# Mutating a minibinder against the acetylase RimI

The target was the ribosomal protein S18 acetylase RimI from Actinomycetes, and the binder was a 63-residue minibinder.

Target sequence: MTVTVGTAGLWEAEQLADVAAVTFPLACPPGSTRESIDAFVAEVLSHERFGEYLSDPGRTILAAREDDSVVGYAMLIHGDPADQAIAAAVTHSPTMELSKLYVLPGHHGGHVARELMAAVLDHASTTGCAGVWLGVNQENVRAQRFYAKNGFEVVGTKTFTVGTEVHDDFVMERAV

Starting design: MKMTFKEKLKFYLGEFKATMKAIEESGASKKTKKALKEKAKEEANAILLQVHEENREEKRRQQ

Every structure and binding outcome here was predicted, and none was measured.

The starting design laid two helices against the target. From its first helix, K6 and K17 formed salt bridges with target E48 and E14, while F16 rested on target W11. From its second, K41 and N45 also met W11, with K41 pairing with target D68 and N45 hydrogen-bonding to the backbone of target L10. Binder L48, L49 and H52 gathered around L10, and R56 hydrogen-bonded to target S55.

## Step 1: L13Y and R56K

Once L13Y and R56K were made, the predicted interaction was strengthened. On the first helix, L13 had only grazed the target, whereas tyrosine packed against target W11, E14 and H47 and hydrogen-bonded to the W11 backbone. K56 kept the hydrogen bonds to target S55 without the packing, and binder H52 left target L10. The tyrosine's reach plausibly helped, though it was not tested alone. The pair became the current lead.

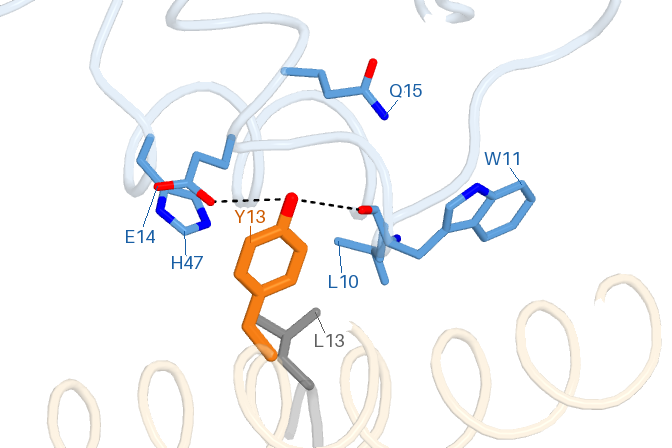
L13Y beside target L10, W11, E14 and H47, with the old side chain gray, the new one orange and target residues blue. Only one of the repeated predictions is pictured each time, with dashes for its possible hydrogen bonds; some don't hold up in repeat predictions, and the text doesn't count them.

## Step 2: N45D and L48F

Relative to the current lead, N45D with L48F seemed to strongly disfavor complex formation in the model. D45 kept the asparagine's contacts, and F48 reached target W11 as well as L10. However, binder Y13 lost its hold on target W11 and H47. The bulkier ring may have displaced it, or a new carboxylate may have suited this acidic surface poorly. Neither was kept.

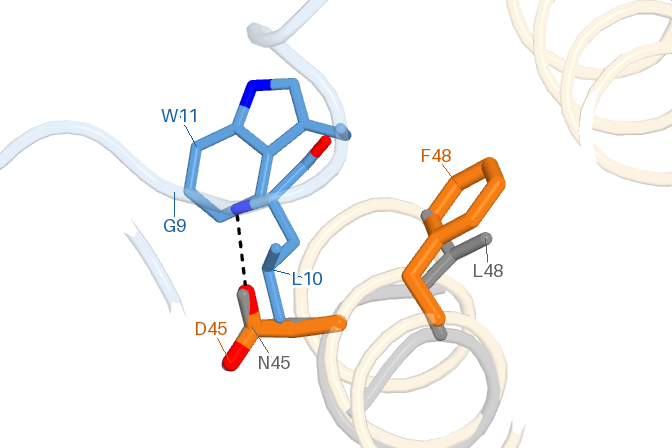
N45D and L48F beside target G9, L10 and W11.

## Step 3: H52Q and K56L

Swapped into the current lead, H52Q and K56L severely impaired predicted binding. Q52 still lay against target G51 and S55, but leucine has no polar tip, and position 56 lost its hydrogen bonds to S55. Binder Y13 also gave up its hydrogen bond and its contact with target H47. The pair was dropped.

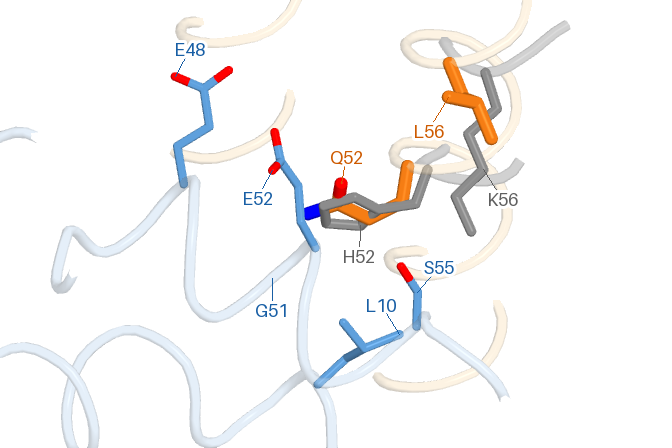
H52Q and K56L near target G51, E52 and S55.

## Step 4: Y13H and H52N

The computed effect of Y13H with H52N was highly unfavorable for binding, and the lead stood. The variant could not be placed reliably, so its contacts were unknown. Both side chains shrank, perhaps thinning the packing at target W11 and at G51 and S55.

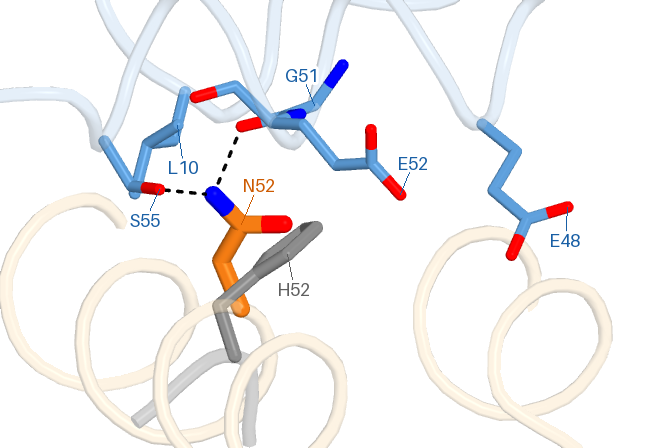
H52N near target L10, G51 and S55.

## Step 5: H52G

Once H52G was made, the predicted interaction was badly undermined, and no trustworthy arrangement emerged. Glycine removed the ring that had covered target G51 and S55, and it also tends to destabilize helices. Either could explain the loss, and the mutation was discarded.

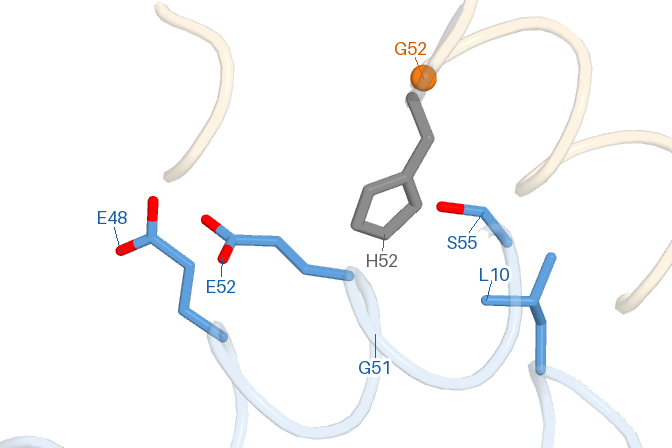
H52G laid onto the earlier design's pose, near target G51 and S55.

## Step 6: H52Y

Relative to the current lead, H52Y was predicted to favor complex formation. Tyrosine retained the packing against target G51 and S55, extended it to target L10 and E52, and hydrogen-bonded to the backbone of target E48. A longer ring with a hydroxyl apparently fitted this helical surface better, even though binder Y13 lost its own hydrogen bond. This variant became the current lead.

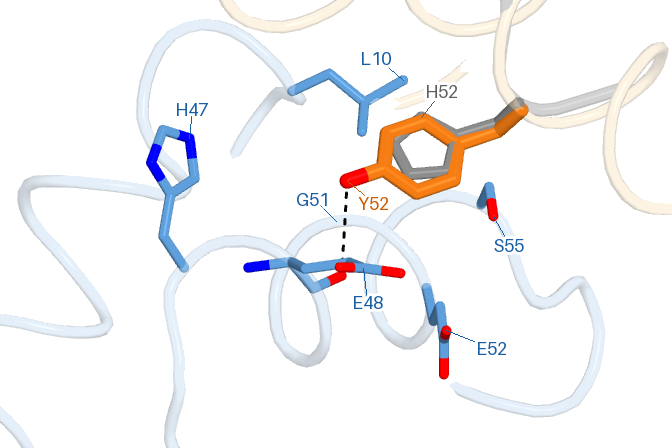
H52Y among target L10, E48, G51, E52 and S55.

## Step 7: K6D and Y52H

Introduced together, K6D and Y52H impaired modelled binding and were not kept. Aspartate replaced the salt bridge to target E48 with a close pair of negative charges. Histidine fell back to touching only target G51 and S55. Both probably cost something.

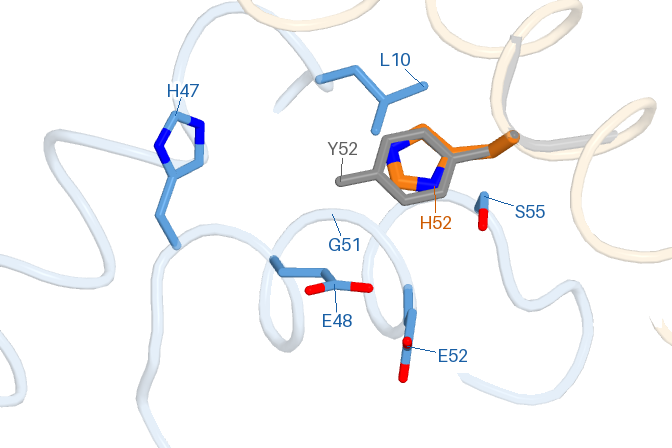
Y52H among target L10, E48, G51, E52 and S55.

## Step 8: K37R and L48W

K37R with L48W had a very unfavorable effect on predicted binding. In the lead, K37 paired with target D68 and L48 sat against target L10, but the variant's placement was uncertain. Since arginine preserved the charge, the bulky tryptophan was the likelier cause. Both were set aside.

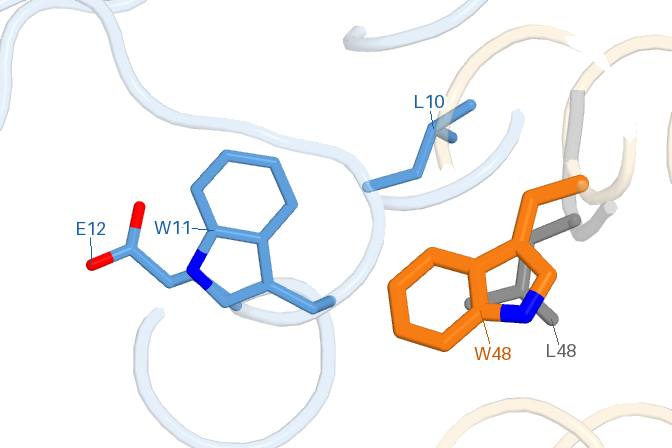
L48W beside target L10, W11 and E12.

## Step 9: K41P and E53A

With K41P and E53A in place, the computed interaction was greatly weakened. Proline still touched target W11 but could not pair with target D68, and alanine lost a marginal contact with target S55. Binder K37 and K56 lost their polar contacts too, suggesting that proline had distorted the second helix. The lead was unchanged.

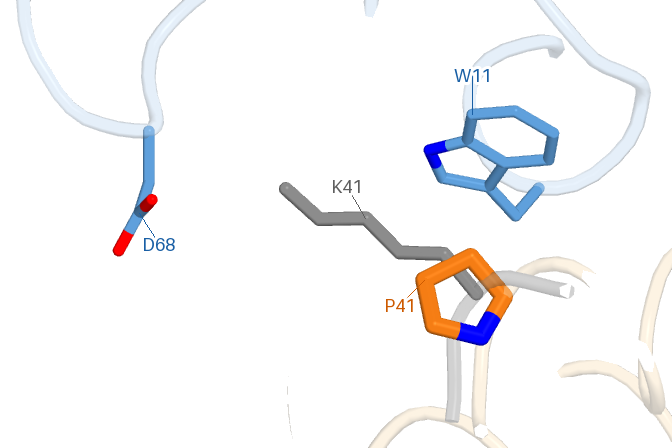
K41P beside target W11 and D68.

## Step 10: F5H and F16I

Compared with the current lead, F5H and F16I were predicted to disfavor complex formation. H5 traded packing against target E48 for a hydrogen bond, while I16 no longer held target W11. The new bond apparently did not repay the lost aromatic packing, and the pair was rejected.

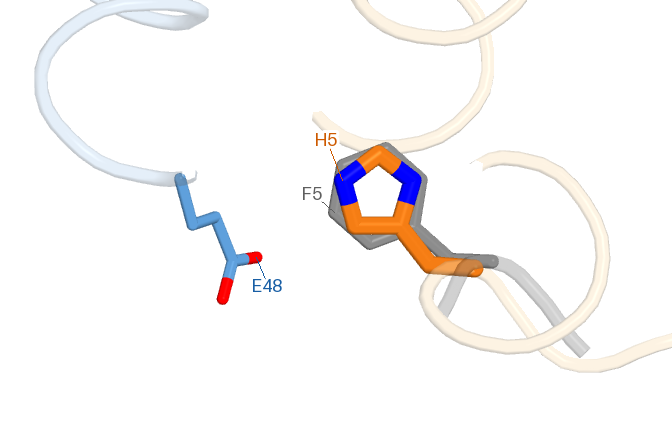
F5H beside target E48.

## Step 11: F5L and M20K

Swapped into the current lead, F5L and M20K reduced expected binding. L5 still rested against target E48, and position 20 still only brushed target D68. Binder Y13 regained its hydrogen bond, while K56 lost its bond to the side chain of target S55. These small shifts did not clearly explain the decline. Neither mutation was retained.

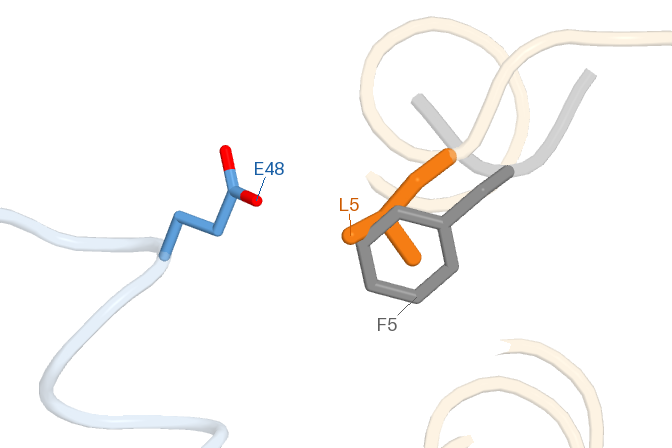
F5L beside target E48.

## Step 12: K41R

The predicted effect of K41R was neutral for binding. Like lysine, arginine lay along target W11 and paired with target D68, so a long side chain with a positive tip seemed sufficient. The lead kept lysine.

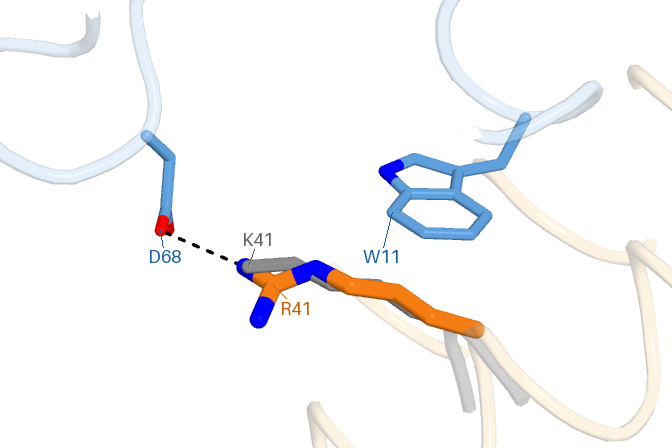
K41R beside target W11 and D68.

## Step 13: Y52E

Once Y52E was made, the modelled interaction was severely undermined, with no dependable placement of the binder. The mutation removed the ring spanning target L10, G51 and S55, and would have brought a negative charge near target E48 and E52. Lost packing and repulsion were both plausible causes. Tyrosine stayed.

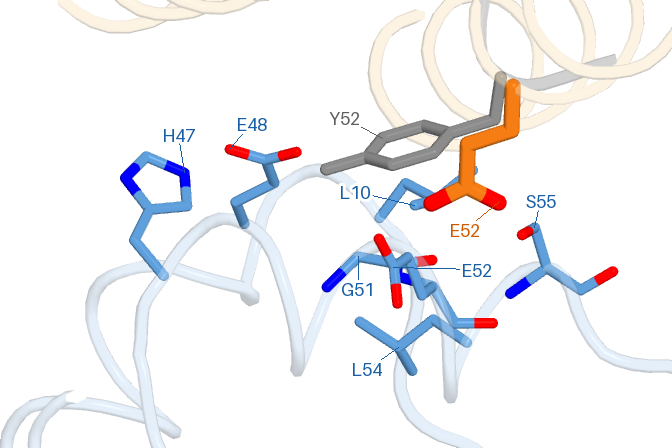
Y52E laid onto the earlier design's pose, near target L10, E48, G51, E52 and S55.

## Step 14: K6R and K31E

Relative to the current lead, K6R with K31E seemed to favor complex formation in the prediction. R6 kept the salt bridge to target E48, and position 31, on the second helix, made no lasting target contact before or after. Arginine's broad charged group may have paired better with the carboxylate, but the contacts did not explain the gain. Both mutations entered the current lead.

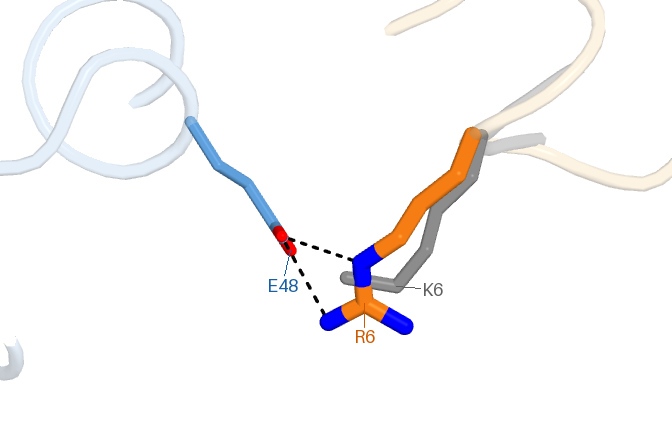
K6R beside target E48.

## Step 15: K41R and K56R

Placed in the current lead, K41R and K56R did not appreciably alter predicted binding. R41 preserved the contacts with target W11 and D68, and R56 the hydrogen bonds to target S55. The two basic residues appeared interchangeable here, and the lysines remained.

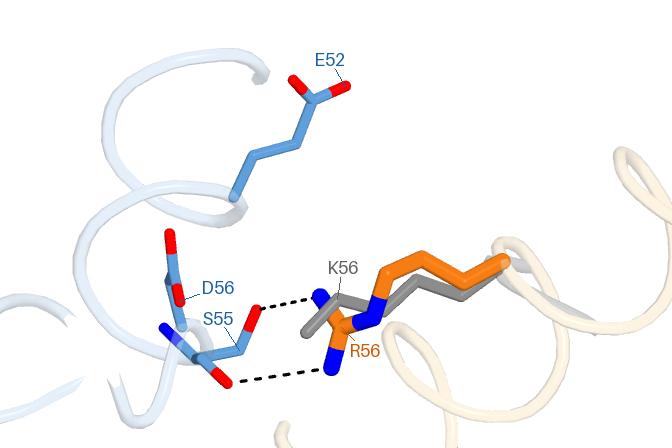
K56R near target E52, S55 and D56.

## Step 16: F5R and R6K

The computed effect of F5R with R6K was unfavorable for binding. R5 formed salt bridges with target E48 and E52, and binder L9 gained contact with E48. Yet the phenylalanine packing was gone, K6 scarcely reached E48, and K56 lost a hydrogen bond to target S55. The new arginine may have displaced its neighbor from their shared partner. The pair was dropped.

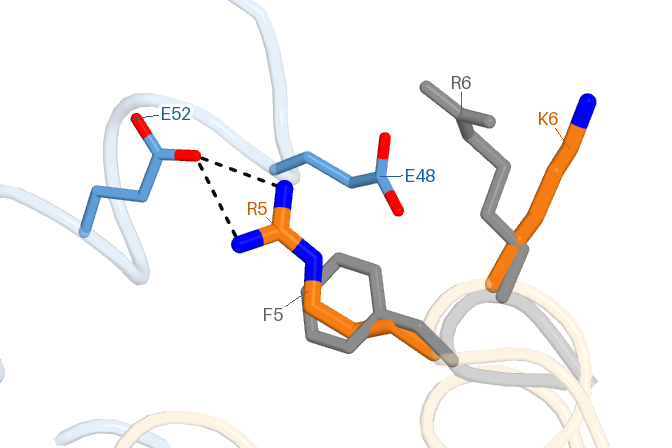
F5R and R6K beside target E48 and E52.

## Step 17: A44W and L48T

After A44W and L48T were made, the predicted interaction was far weaker, and the binder's position was unresolved. A44 had only skimmed target W11, but there may have been no room for tryptophan. Threonine also offered target L10 less nonpolar surface than leucine had. Neither was adopted.

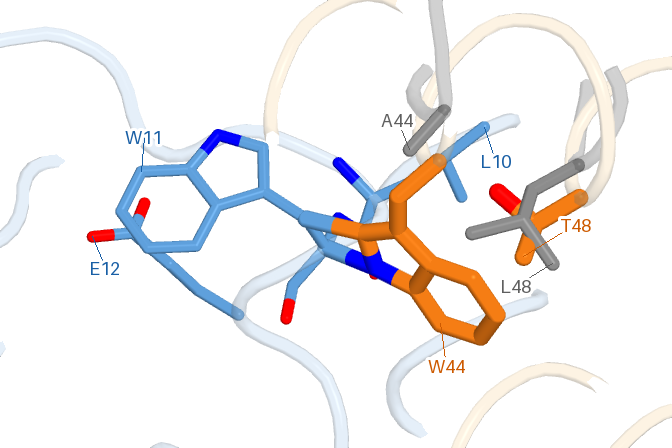
A44W and L48T beside target L10, W11 and E12.

## Step 18: R6Y and F16Q

Against the current lead, R6Y with F16Q was predicted to strongly disfavor complex formation. Y6 lost the salt bridge to target E48 and found no stable substitute. Q16 still touched target W11, though an amide probably made a poorer partner for the indole than a phenyl ring. The lead stood.

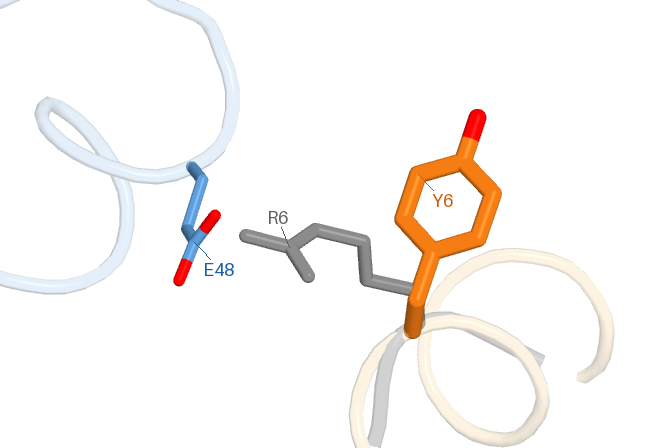
R6Y beside target E48.

## Step 19: L49M

Swapped into the current lead, L49M left computed binding about the same. Methionine rested against target L10 and S55 as leucine had, suggesting tolerance for a similarly sized nonpolar side chain. Leucine was retained.

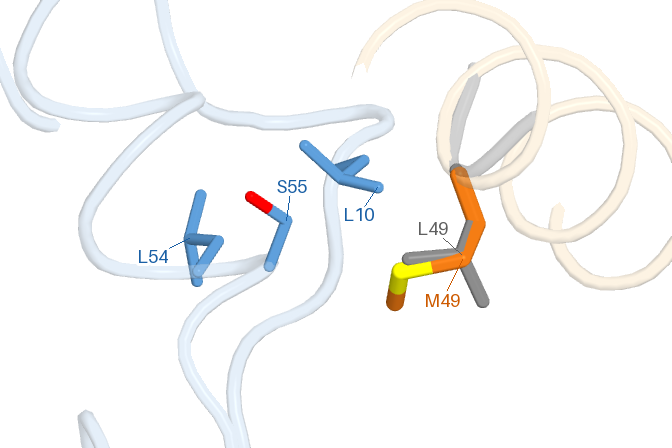
L49M beside target L10, L54 and S55.

## The resulting design

The best design came from step 14 and carried K6R, L13Y, K31E, H52Y and R56K. Its predicted binding was far better than that of the start, and its interface was modelled with confidence.

Final sequence: MKMTFREKLKFYYGEFKATMKAIEESGASKETKKALKEKAKEEANAILLQVYEENKEEKRRQQ

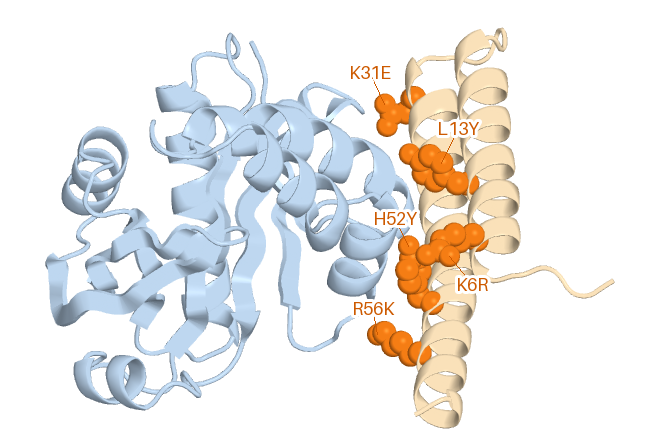
The whole final complex, with the target pale blue, the binder pale orange and side chains that differ from the start as orange spheres.

## What this target wanted from a binder

The predictions favored aromatic and nonpolar cover around target L10 and W11. The clearest preference was tyrosine at binder position 52, reaching from target L10 to S55 and bonding to the E48 backbone. Histidine did less well there, and glycine and glutamate far worse. Binder Y13 and F16 against target W11, and N45 and L48 against target L10, also seemed preferred, though that evidence came from paired mutations. Position 49 accepted leucine or methionine.

Around this core, the predictions favored positive side chains facing the target's acids: binder R6 at target E48, and lysine or arginine at position 41 for target D68. Either basic residue at position 56 could hydrogen-bond to target S55. Binder K17, K37 and K59 added salts bridges to target E14, D68 and E52, respectively, though none was tested alone.

The changes to avoid, judging mostly from pairs, were negative charge facing target E48, loss of the basic residues at 6 and 56, bulky rings at 44 or 48, and proline or glycine within the second helix.